User: The target is a BrnT family toxin from Pseudomonadota, the toxin half of a bacterial toxin-antitoxin pair. The binder is a nanobody. Both chains are numbered sequentially from their first residue.
Target sequence: MEISFDPAKSERNVRERGLPFTMAREFEWDSAVIEEDVRVDYGERRYCAFGYIAVRLFALVFTPRAGKIHVISLRKANSREVKRYAET
Starting nanobody sequence: QVKLEESGGGLVQAGGSLRLSCAASGSISTIISTGWFRQAPGKEREFVADITSDGRDTYYADSVKGRFTIYRDNYKNTVYLQMNSLKPEDTAVYYCNALALPGVRQYWGQGTQVTVSS

In silico complex, binder last:
């Protein structure tokens, strides 16, 4: 799975959350629950994927760009999101 | 499954224009983006342009910006690449590519030859 991202955003995410966007290369897409993010008009279409990296569930926001998964944000899923994922 | 069929390639003189078409069939509601790559002899396949399924976002390689336009026709489930001001270096096999859910899978067309003579 080929990904892309803004290196400055990845470095900020490391400082704030300890999560480099390169972790998205290990994201388990086949079992992911993916929904279009329509909460606010971002000027581009975005998708939120809940899926595993190793044994932990993550929320990955991405957009399709230049034939790749362009990563916009990455964070650990909260307990409500883990519960919702398990019910699907 | 998604199937992609390209058309519109051919031979054209430098400075001319062509329009490529990529018709999608099958599970087309799962497509999140459609675009074009090209491969010249002896070179690696390179990105040309893509468009999101809602048509709101387009992206272009620097080498084609201002000359190529990507757009979609929702009635025909077809994505077009309008190629203007063609140069000999645009000569390549052009491949349609689609990304689709779930699992964010890639689908490829068979390719269509574009040849630009000087």
């Amino acid at each position: 799975m080929e990904i892309s991202f803004d290196p400055a955003k990845s470095e900020r995410n490391v400082r704030e959350r300890g999560l480099p966007f390169t972790m998205a290369r290990e994201f388990e897409w086949d079992s992911a629950v993916i929904e279009e993010d329509v909460r606010v008009d971002y000027g581009e279409r975005r998708y939120c994927a809940f899926g595993y990296i190793a044994v932990r569930l993550f929320a990955l926001v991405f957009t399709p760009r230049a034939g790749k998964i362009h990563v916009i944000s990455l964070r650990k899923a909260n307990s409500r999101e883990v519960k919702r994922y398990a019910e699907t | 499954q998604v199937k992609l069929e390209e058309s519109g390639g051919g031979l054209v003189q430098a400075g001319g224009s062509l329009r490529l078409s990529c018709a999608a069939s099958g599970s087309i509601s799962t497509i999140i983006s459609t675009g074009w790559f090209r491969q010249a002899p002896g070179k690696e396949r390179e990105f040309v342009a893509d468009i999101t399924s809602d048509g709101r976002d387009t992206y272009y390689a620097d080498s084609v910006k201002g000359r190529f336009t990507i757009y979609r026709d929702n009635y025909k489930n077809t994505v077009y690449l309008q190629m203007n001001s063609l140069k000999p270096e645009d000569t390549a096999v052009y491949y349609c590519n689609a990304l689709a859910l779930p699992g964010v899978r890639q689908y490829w067309g068979q390719g269509t030859q574009v040849t630009v003579s000087s």
How does the starting design sit, and where do the verdicts come from?

Model: The structures are modelled, and each effect is inferred by comparing a structure prediction model's interface scores, so nothing here is measured. In the model, CDR1 places I32 on the target's Y47 and P64, with S33 also on P64. CDR2 covers a charged edge: D54 pairs with the target's R45, R56 pairs with D41, D57 lies against E44, and Y59 H-bonds to E44 and R65. D50 H-bonds to the backbone of A66 and G67. In CDR3, L101 packs on I34, and V104 sits among M1, W29 and I69.

User: Start with CDR1. S33 packs on the target's P64. For the S33A variant, which way does binding to the target move?

Model: No directional change is predicted, so the starting design remains the current lead. A33 still packs on P64. The serine's hydroxyl probably contributes little against a nonpolar proline.

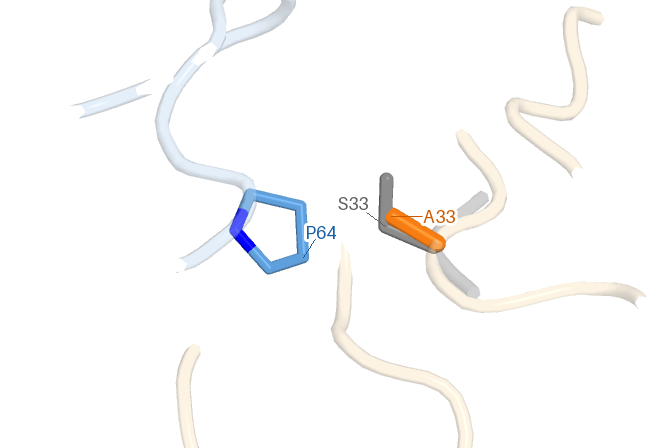
Close-up of S33A beside the target's P64, with the old side chain in gray, the new one in orange and the target in blue. These views use one predicted model apiece and draw its polar contacts as dashes; the text counts only contacts that most of the models share.

User: Next, a double swap: D57S in CDR2 with L101F in CDR3. D57 packs on E44, a like charge, and H-bonds to the backbone of R45; L101 packs on I34. Is binding lost?

Model: Yes, predicted binding declines, and the current lead stands. S57 only grazes G43 and E44, while F101 keeps I34 and adds Y47. The shorter serine may give up too much contact, but with two swaps made together neither can be blamed alone.

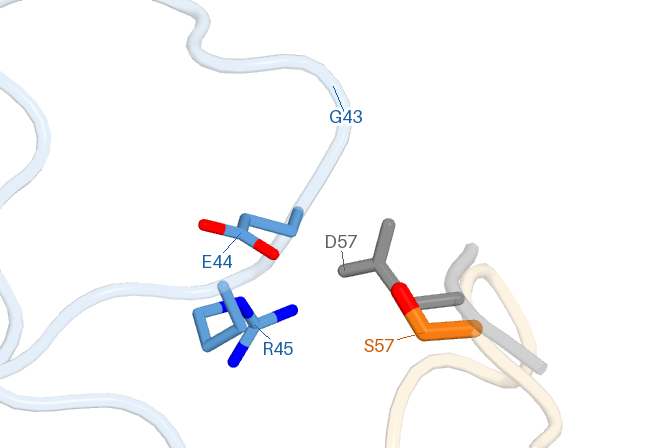
Close-up of D57S with the target's G43, E44 and R45.

User: V104 in CDR3 packs on M1, W29 and I69. Could you advise me whether V104I weakens or strengthens the grip of this binder on the target?

Model: Neither; the predicted grip is essentially unchanged, and the lead stays as it is. I104 keeps all three contacts and adds I34 and F62. The extra contact is a natural fit for a greasy side chain, yet it brings no predicted gain.

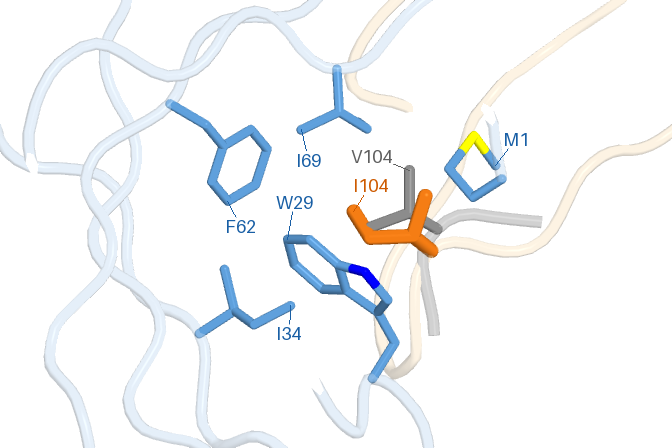
Close-up of V104I with the target's M1, W29, I34, F62 and I69.

User: Back to D57, with its packing on E44 and its H-bond to the backbone of R45. Give me a call on D57N alone: keep, cut, or indifferent?

Model: Keep; binding is predicted to improve by a large margin, and D57N is carried forward as the current lead. N57 still packs on E44, though the H-bond to R45's backbone goes. The likely reason is charge: asparagine is close to aspartate in size but doesn't set a second negative charge beside E44.

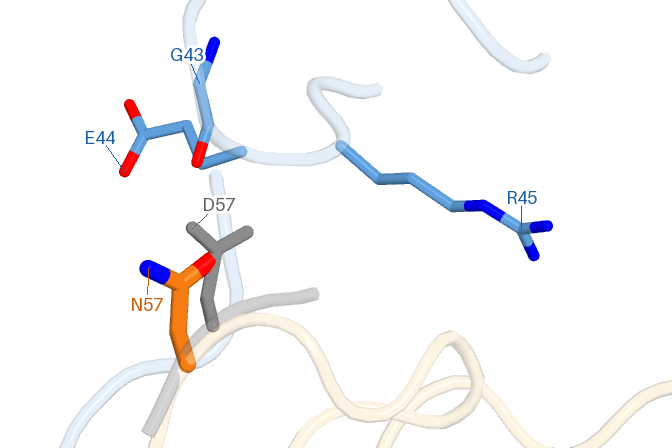
Close-up of D57N with the target's G43, E44 and R45.

User: Now three CDR2 swaps on that lead: D50L, T52S and N57G. D50 H-bonds to the backbone of A66 and G67 and packs on A66, T52 just grazes P64, and N57 packs on E44. I'm curious whether this leaves the target bound more firmly than the current lead does.

Model: No, far less firmly, by prediction, so the lead is kept. The model settles on no reliable placement for the new design, so its contacts can't be read. Leucine can't replace D50's side-chain H-bonds and glycine has no side chain to pack, but the three swaps aren't separated.

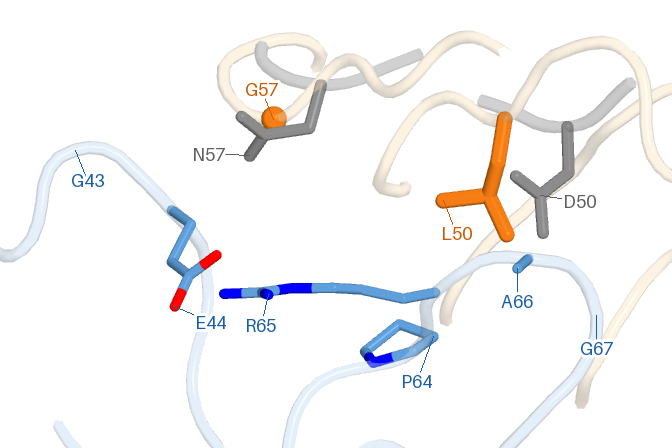
Close-up of D50L and N57G with the target's G43, E44, P64, R65, A66 and G67.

User: In the current lead V104 packs on W29, F62 and I69. For the V104L variant, what is the direction of any change in binding?

Model: No directional change is predicted, and the lead stands. L104 holds the same three residues and adds I34. As with isoleucine, this nonpolar pocket seems to tolerate a somewhat larger aliphatic side chain without rewarding it.

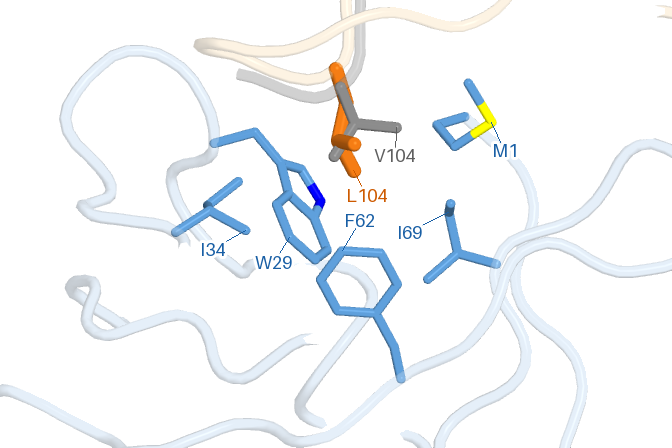
Close-up of V104L with the target's M1, W29, I34, F62 and I69.

User: Same position, same old contacts, but a charged residue: V104E. Is binding lost?

Model: Yes, binding is predicted to decline, and the lead is unchanged. E104 does no more than brush M1; the contacts with W29, F62 and I69 are gone. A negative charge is probably costly to bury among nonpolar side chains.

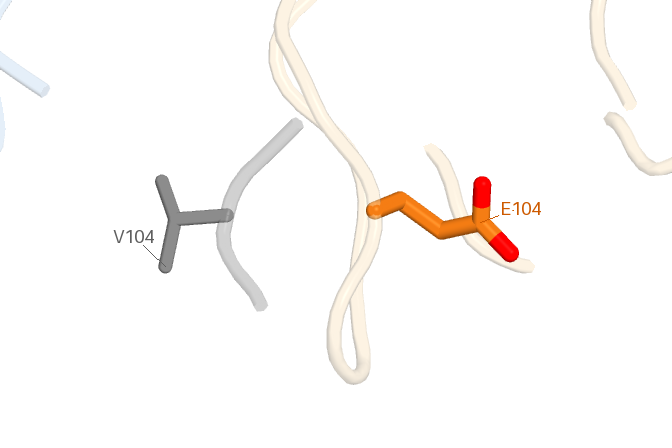
Close-up of V104E, with the old binder laid onto the new pose and no target residue close enough to be drawn.

User: Another triple: I32V, Y59F and L99Y. I32 packs on Y47 and P64, Y59 on R65 and A66, and L99 on M1. Does the design weaken or strengthen the grip?

Model: It weakens it, and severely, in the prediction; the lead stays. Yet V32 and F59 keep their predecessors' contacts, and Y99 packs on G67 and I69 and H-bonds to G67's backbone. The contacts don't explain the drop, and the swaps can't be told apart.

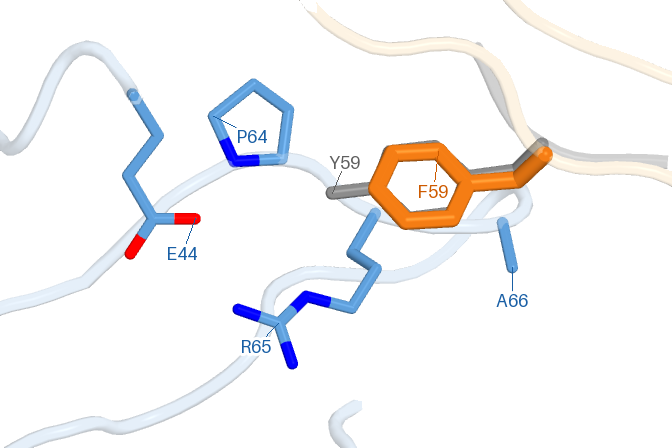
Close-up of Y59F with the target's E44, P64, R65 and A66.

User: D50 H-bonds to the backbone of A66 and G67 and packs on A66. Give me a call on D50S: keep, cut, or indifferent?

Model: Indifferent; predicted binding is flat, so the lead keeps D50. S50 still H-bonds to the backbone of A66, though not of G67. A small polar side chain can apparently do enough here without a charge.

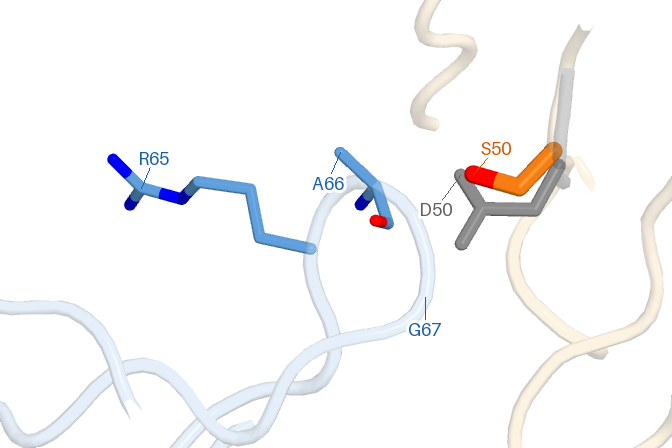
Close-up of D50S with the target's R65, A66 and G67.

User: Consider D54I, R56A and L101W together. D54 packs on R45 and forms a salt bridge with it, R56 forms one with D41, and L101 packs on I34 and Y47. Is the target held more firmly than by the current lead?

Model: No, less firmly, by prediction, and the lead stands. I54 packs on E36, R45, R46 and Y47, A56 has no steady contact, and W101 only skims I34. Losing two salt bridges is a plausible cost that I54's wider packing doesn't repay, though W101 may share the blame.

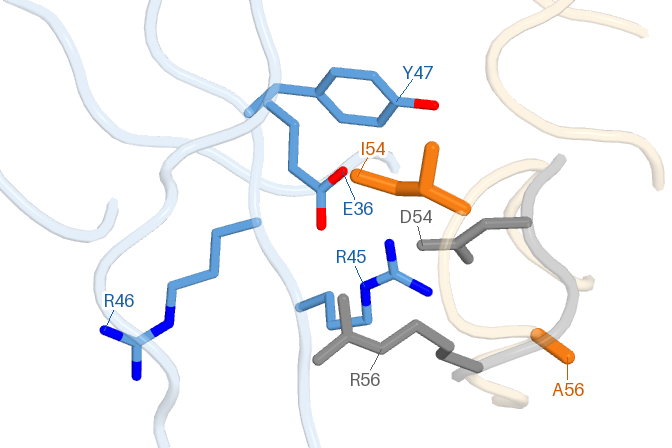
Close-up of D54I and R56A, with the old binder laid onto the new pose, and the target's E36, R45, R46 and Y47.

User: Next come I32K, S33N and S53Q. I32 packs on Y47 and P64, S33 packs on P64, and S53 H-bonds to R45. Which way does binding go?

Model: Sharply downward, by prediction; the lead is kept. K32 holds Y47 but loses P64, N33 stays on P64 and H-bonds to its backbone, and Q53 finds no steady contact. A charged lysine is likely a poor match for a nonpolar spot, but its share of the loss isn't isolated.

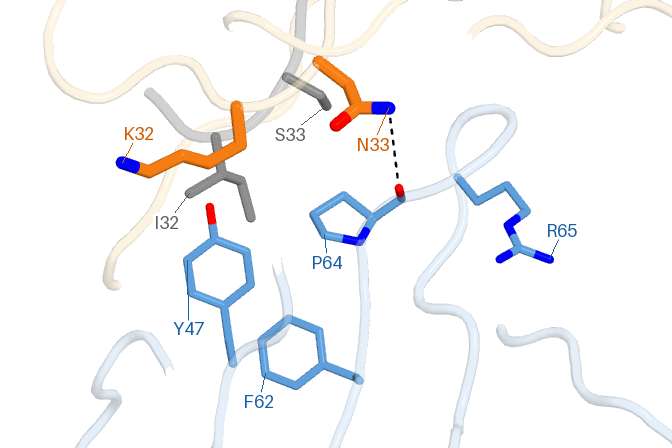
Close-up of I32K and S33N with the target's Y47, F62, P64 and R65.

User: Now I28T in CDR1 with Q106R in CDR3. I28 has no steady target contact, and Q106 packs on M1. Is binding lost with this pair?

Model: No, it's predicted to be gained, and both swaps go forward into the current lead. T28 still has no steady contact, while R106 H-bonds to the backbone of G67 in place of packing on M1. That new polar contact may help, but the pair was never split.

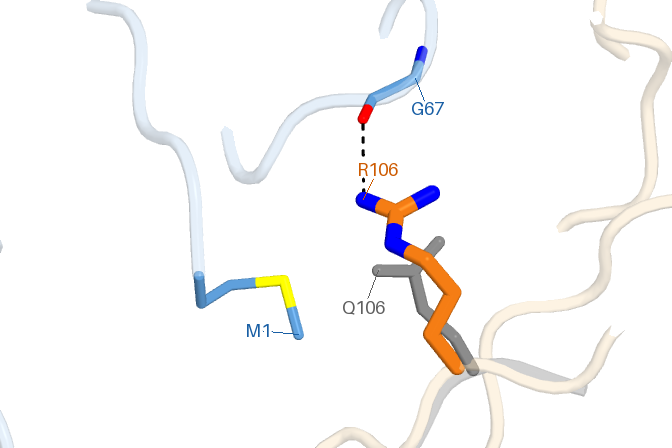
Close-up of Q106R with the target's M1 and G67.

User: Three CDR3 swaps on the new lead: L99I, A100V and P102T. L99 lightly touches P64 and I69; A100 and P102 have no steady contact. Weaker or stronger grip?

Model: Stronger, the prediction says, and all three are carried forward as the current lead. I99 now packs properly on I69, and R106 regains packing on M1; V100 and T102 still touch nothing steadily. Nonpolar packing at I99 may contribute, but credit can't be divided among the three.

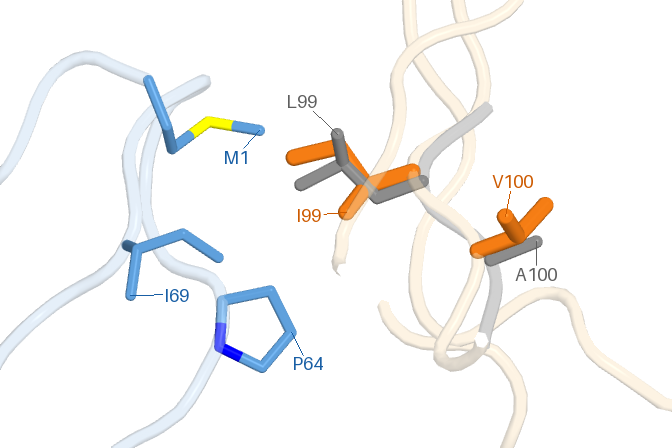
Close-up of L99I and A100V with the target's M1, P64 and I69.

User: L101 packs on I34 and Y47. Give me a call on L101V: keep, cut, or indifferent?

Model: Indifferent; binding is predicted to be flat, and L101 stays in the lead. V101 packs on the same two residues, so a smaller aliphatic side chain seems to suffice.

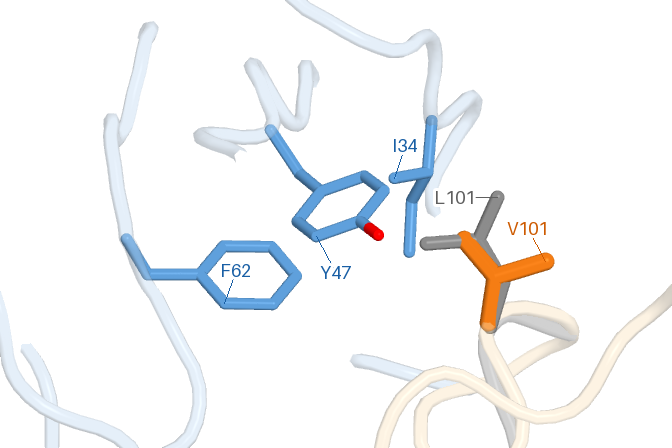
Close-up of L101V with the target's I34, Y47 and F62.

User: Pair S33D with L101Y. S33 packs on P64, and L101 on I34 and Y47. I'd like to know whether this leaves the target bound more firmly than the current lead does.

Model: No, far less firmly, by prediction, and the lead stands. D33 and Y101 keep the old contacts, though elsewhere F37 loses G67 and R56 loses E44. A charge against P64 may be unfavorable, but the contacts don't account for so large a drop.

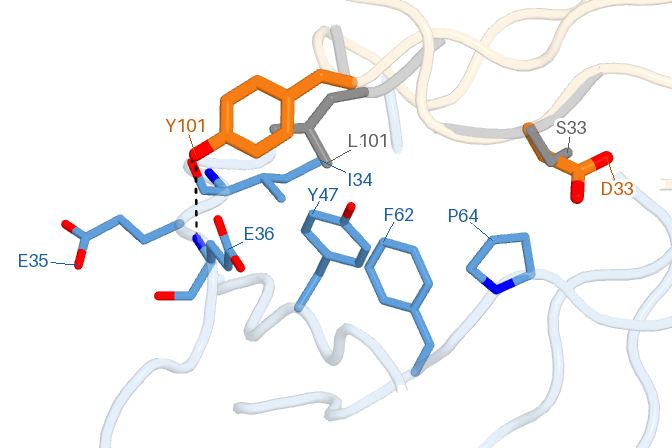
Close-up of L101Y and S33D with the target's I34, E35, E36, Y47, F62 and P64.

User: Try I32W, R56G and G103W. I32 packs on Y47 and P64, R56 pairs with D41 and packs on E44, and G103 lightly touches W29, D30 and I34. Which direction does binding take?

Model: Steeply downward, by prediction, so the lead is unchanged. The model gives no trustworthy placement, leaving no new contacts to interpret. Two bulky tryptophans may be hard to fit, and R56's charge is lost, but the causes can't be separated.

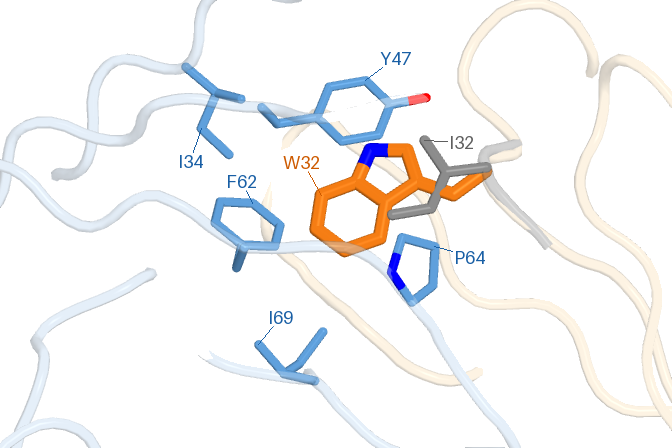
Close-up of I32W with the target's I34, Y47, F62, P64 and I69.

User: Then Y59M, R105N and R106V. Y59 packs on R65 and A66, R105 forms a salt bridge with D30, and R106 packs on M1 and H-bonds to the backbone of G67. Is binding lost?

Model: Yes, predicted binding falls a long way, and the lead stands. M59 keeps only R65, while N105 and V106 merely graze M1. Giving up both arginines' polar contacts is a likely cause, though M59 could contribute.

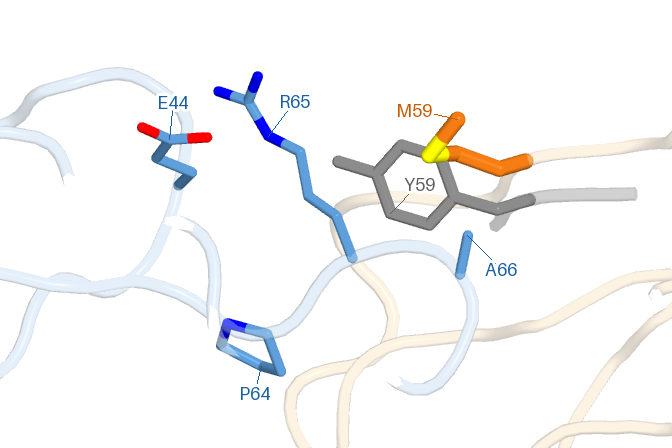
Close-up of Y59M with the target's E44, P64, R65 and A66.

User: And I32S, V104F and R105Y? I32 packs on Y47 and P64, V104 on M1, W29, F62 and I69, and R105 pairs with D30. Does this strengthen or weaken the grip?

Model: It weakens it greatly, in the prediction, so the lead is kept. S32 packs on and H-bonds to Y47 but leaves P64, F104 loses F62, and Y105 barely reaches M1. The missing charge pair with D30 is one plausible cost among three swaps.

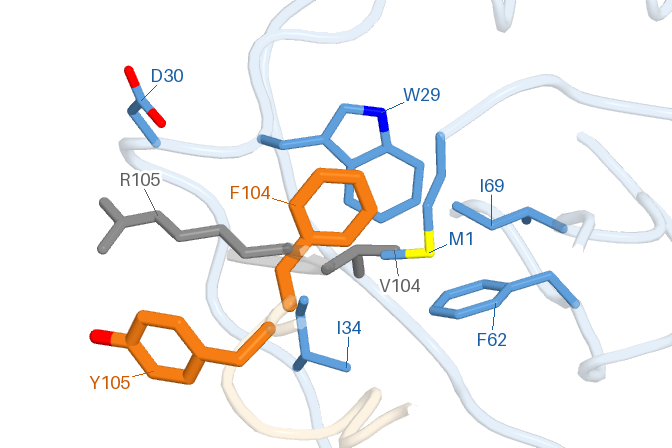
Close-up of V104F and R105Y with the target's M1, W29, D30, I34, F62 and I69.

User: Which design is best overall, then?

Model: The current lead, carrying D57N, I28T, Q106R, L99I, A100V and P102T. It is predicted to bind far better than the starting design, though whether it really binds is unknown.
Final nanobody sequence: QVKLEESGGGLVQAGGSLRLSCAASGSTSTIISTGWFRQAPGKEREFVADITSDGRNTYYADSVKGRFTIYRDNYKNTVYLQMNSLKPEDTAVYYCNAIVLTGVRRYWGQGTQVTVSS

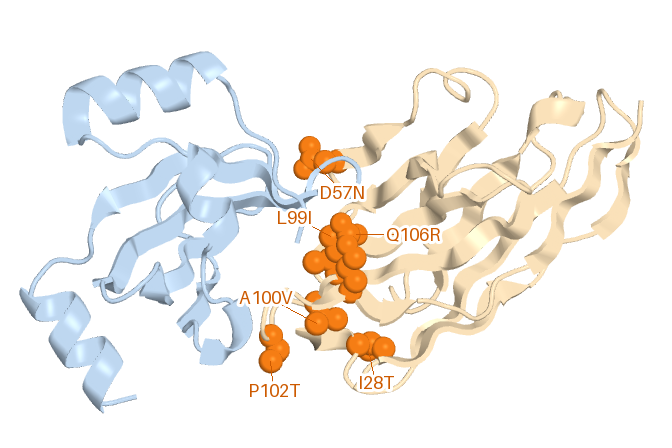
The whole final complex, with the target in pale blue, the binder in pale orange and the side chains that differ from the start as orange spheres.

User: So what does this target want from a binder?

Model: The predictions favor greasy side chains at the center and well-matched polar ones around them. At 104, facing M1, W29, F62 and I69, valine, isoleucine and leucine score alike, while glutamate does worse. At 101, leucine or valine suits I34 and Y47; phenylalanine, tryptophan and tyrosine appear only in losing combinations. I32 packs on Y47 and P64, and every design that replaces it does far worse, but always alongside other swaps. Next to it, S33 can become alanine at no predicted cost.

On the charged edge, the clearest lesson is N57: keep the packing on E44 without adding a negative charge beside it. Position 50 wants a small polar side chain that can H-bond to the backbone of A66, and aspartate and serine both serve. D54 opposite R45 and R56 opposite D41 look worth keeping, as do R105 facing D30 and R106 at G67's backbone, though none of these four is tested alone. The same caution covers I99 on I69 and Y59 on R65 and A66.

What to avoid, on these predictions, is charge in the nonpolar pocket at 104 and like charge beside E44. Trading away the charge pairs also looks risky, as does changing several contact residues at once.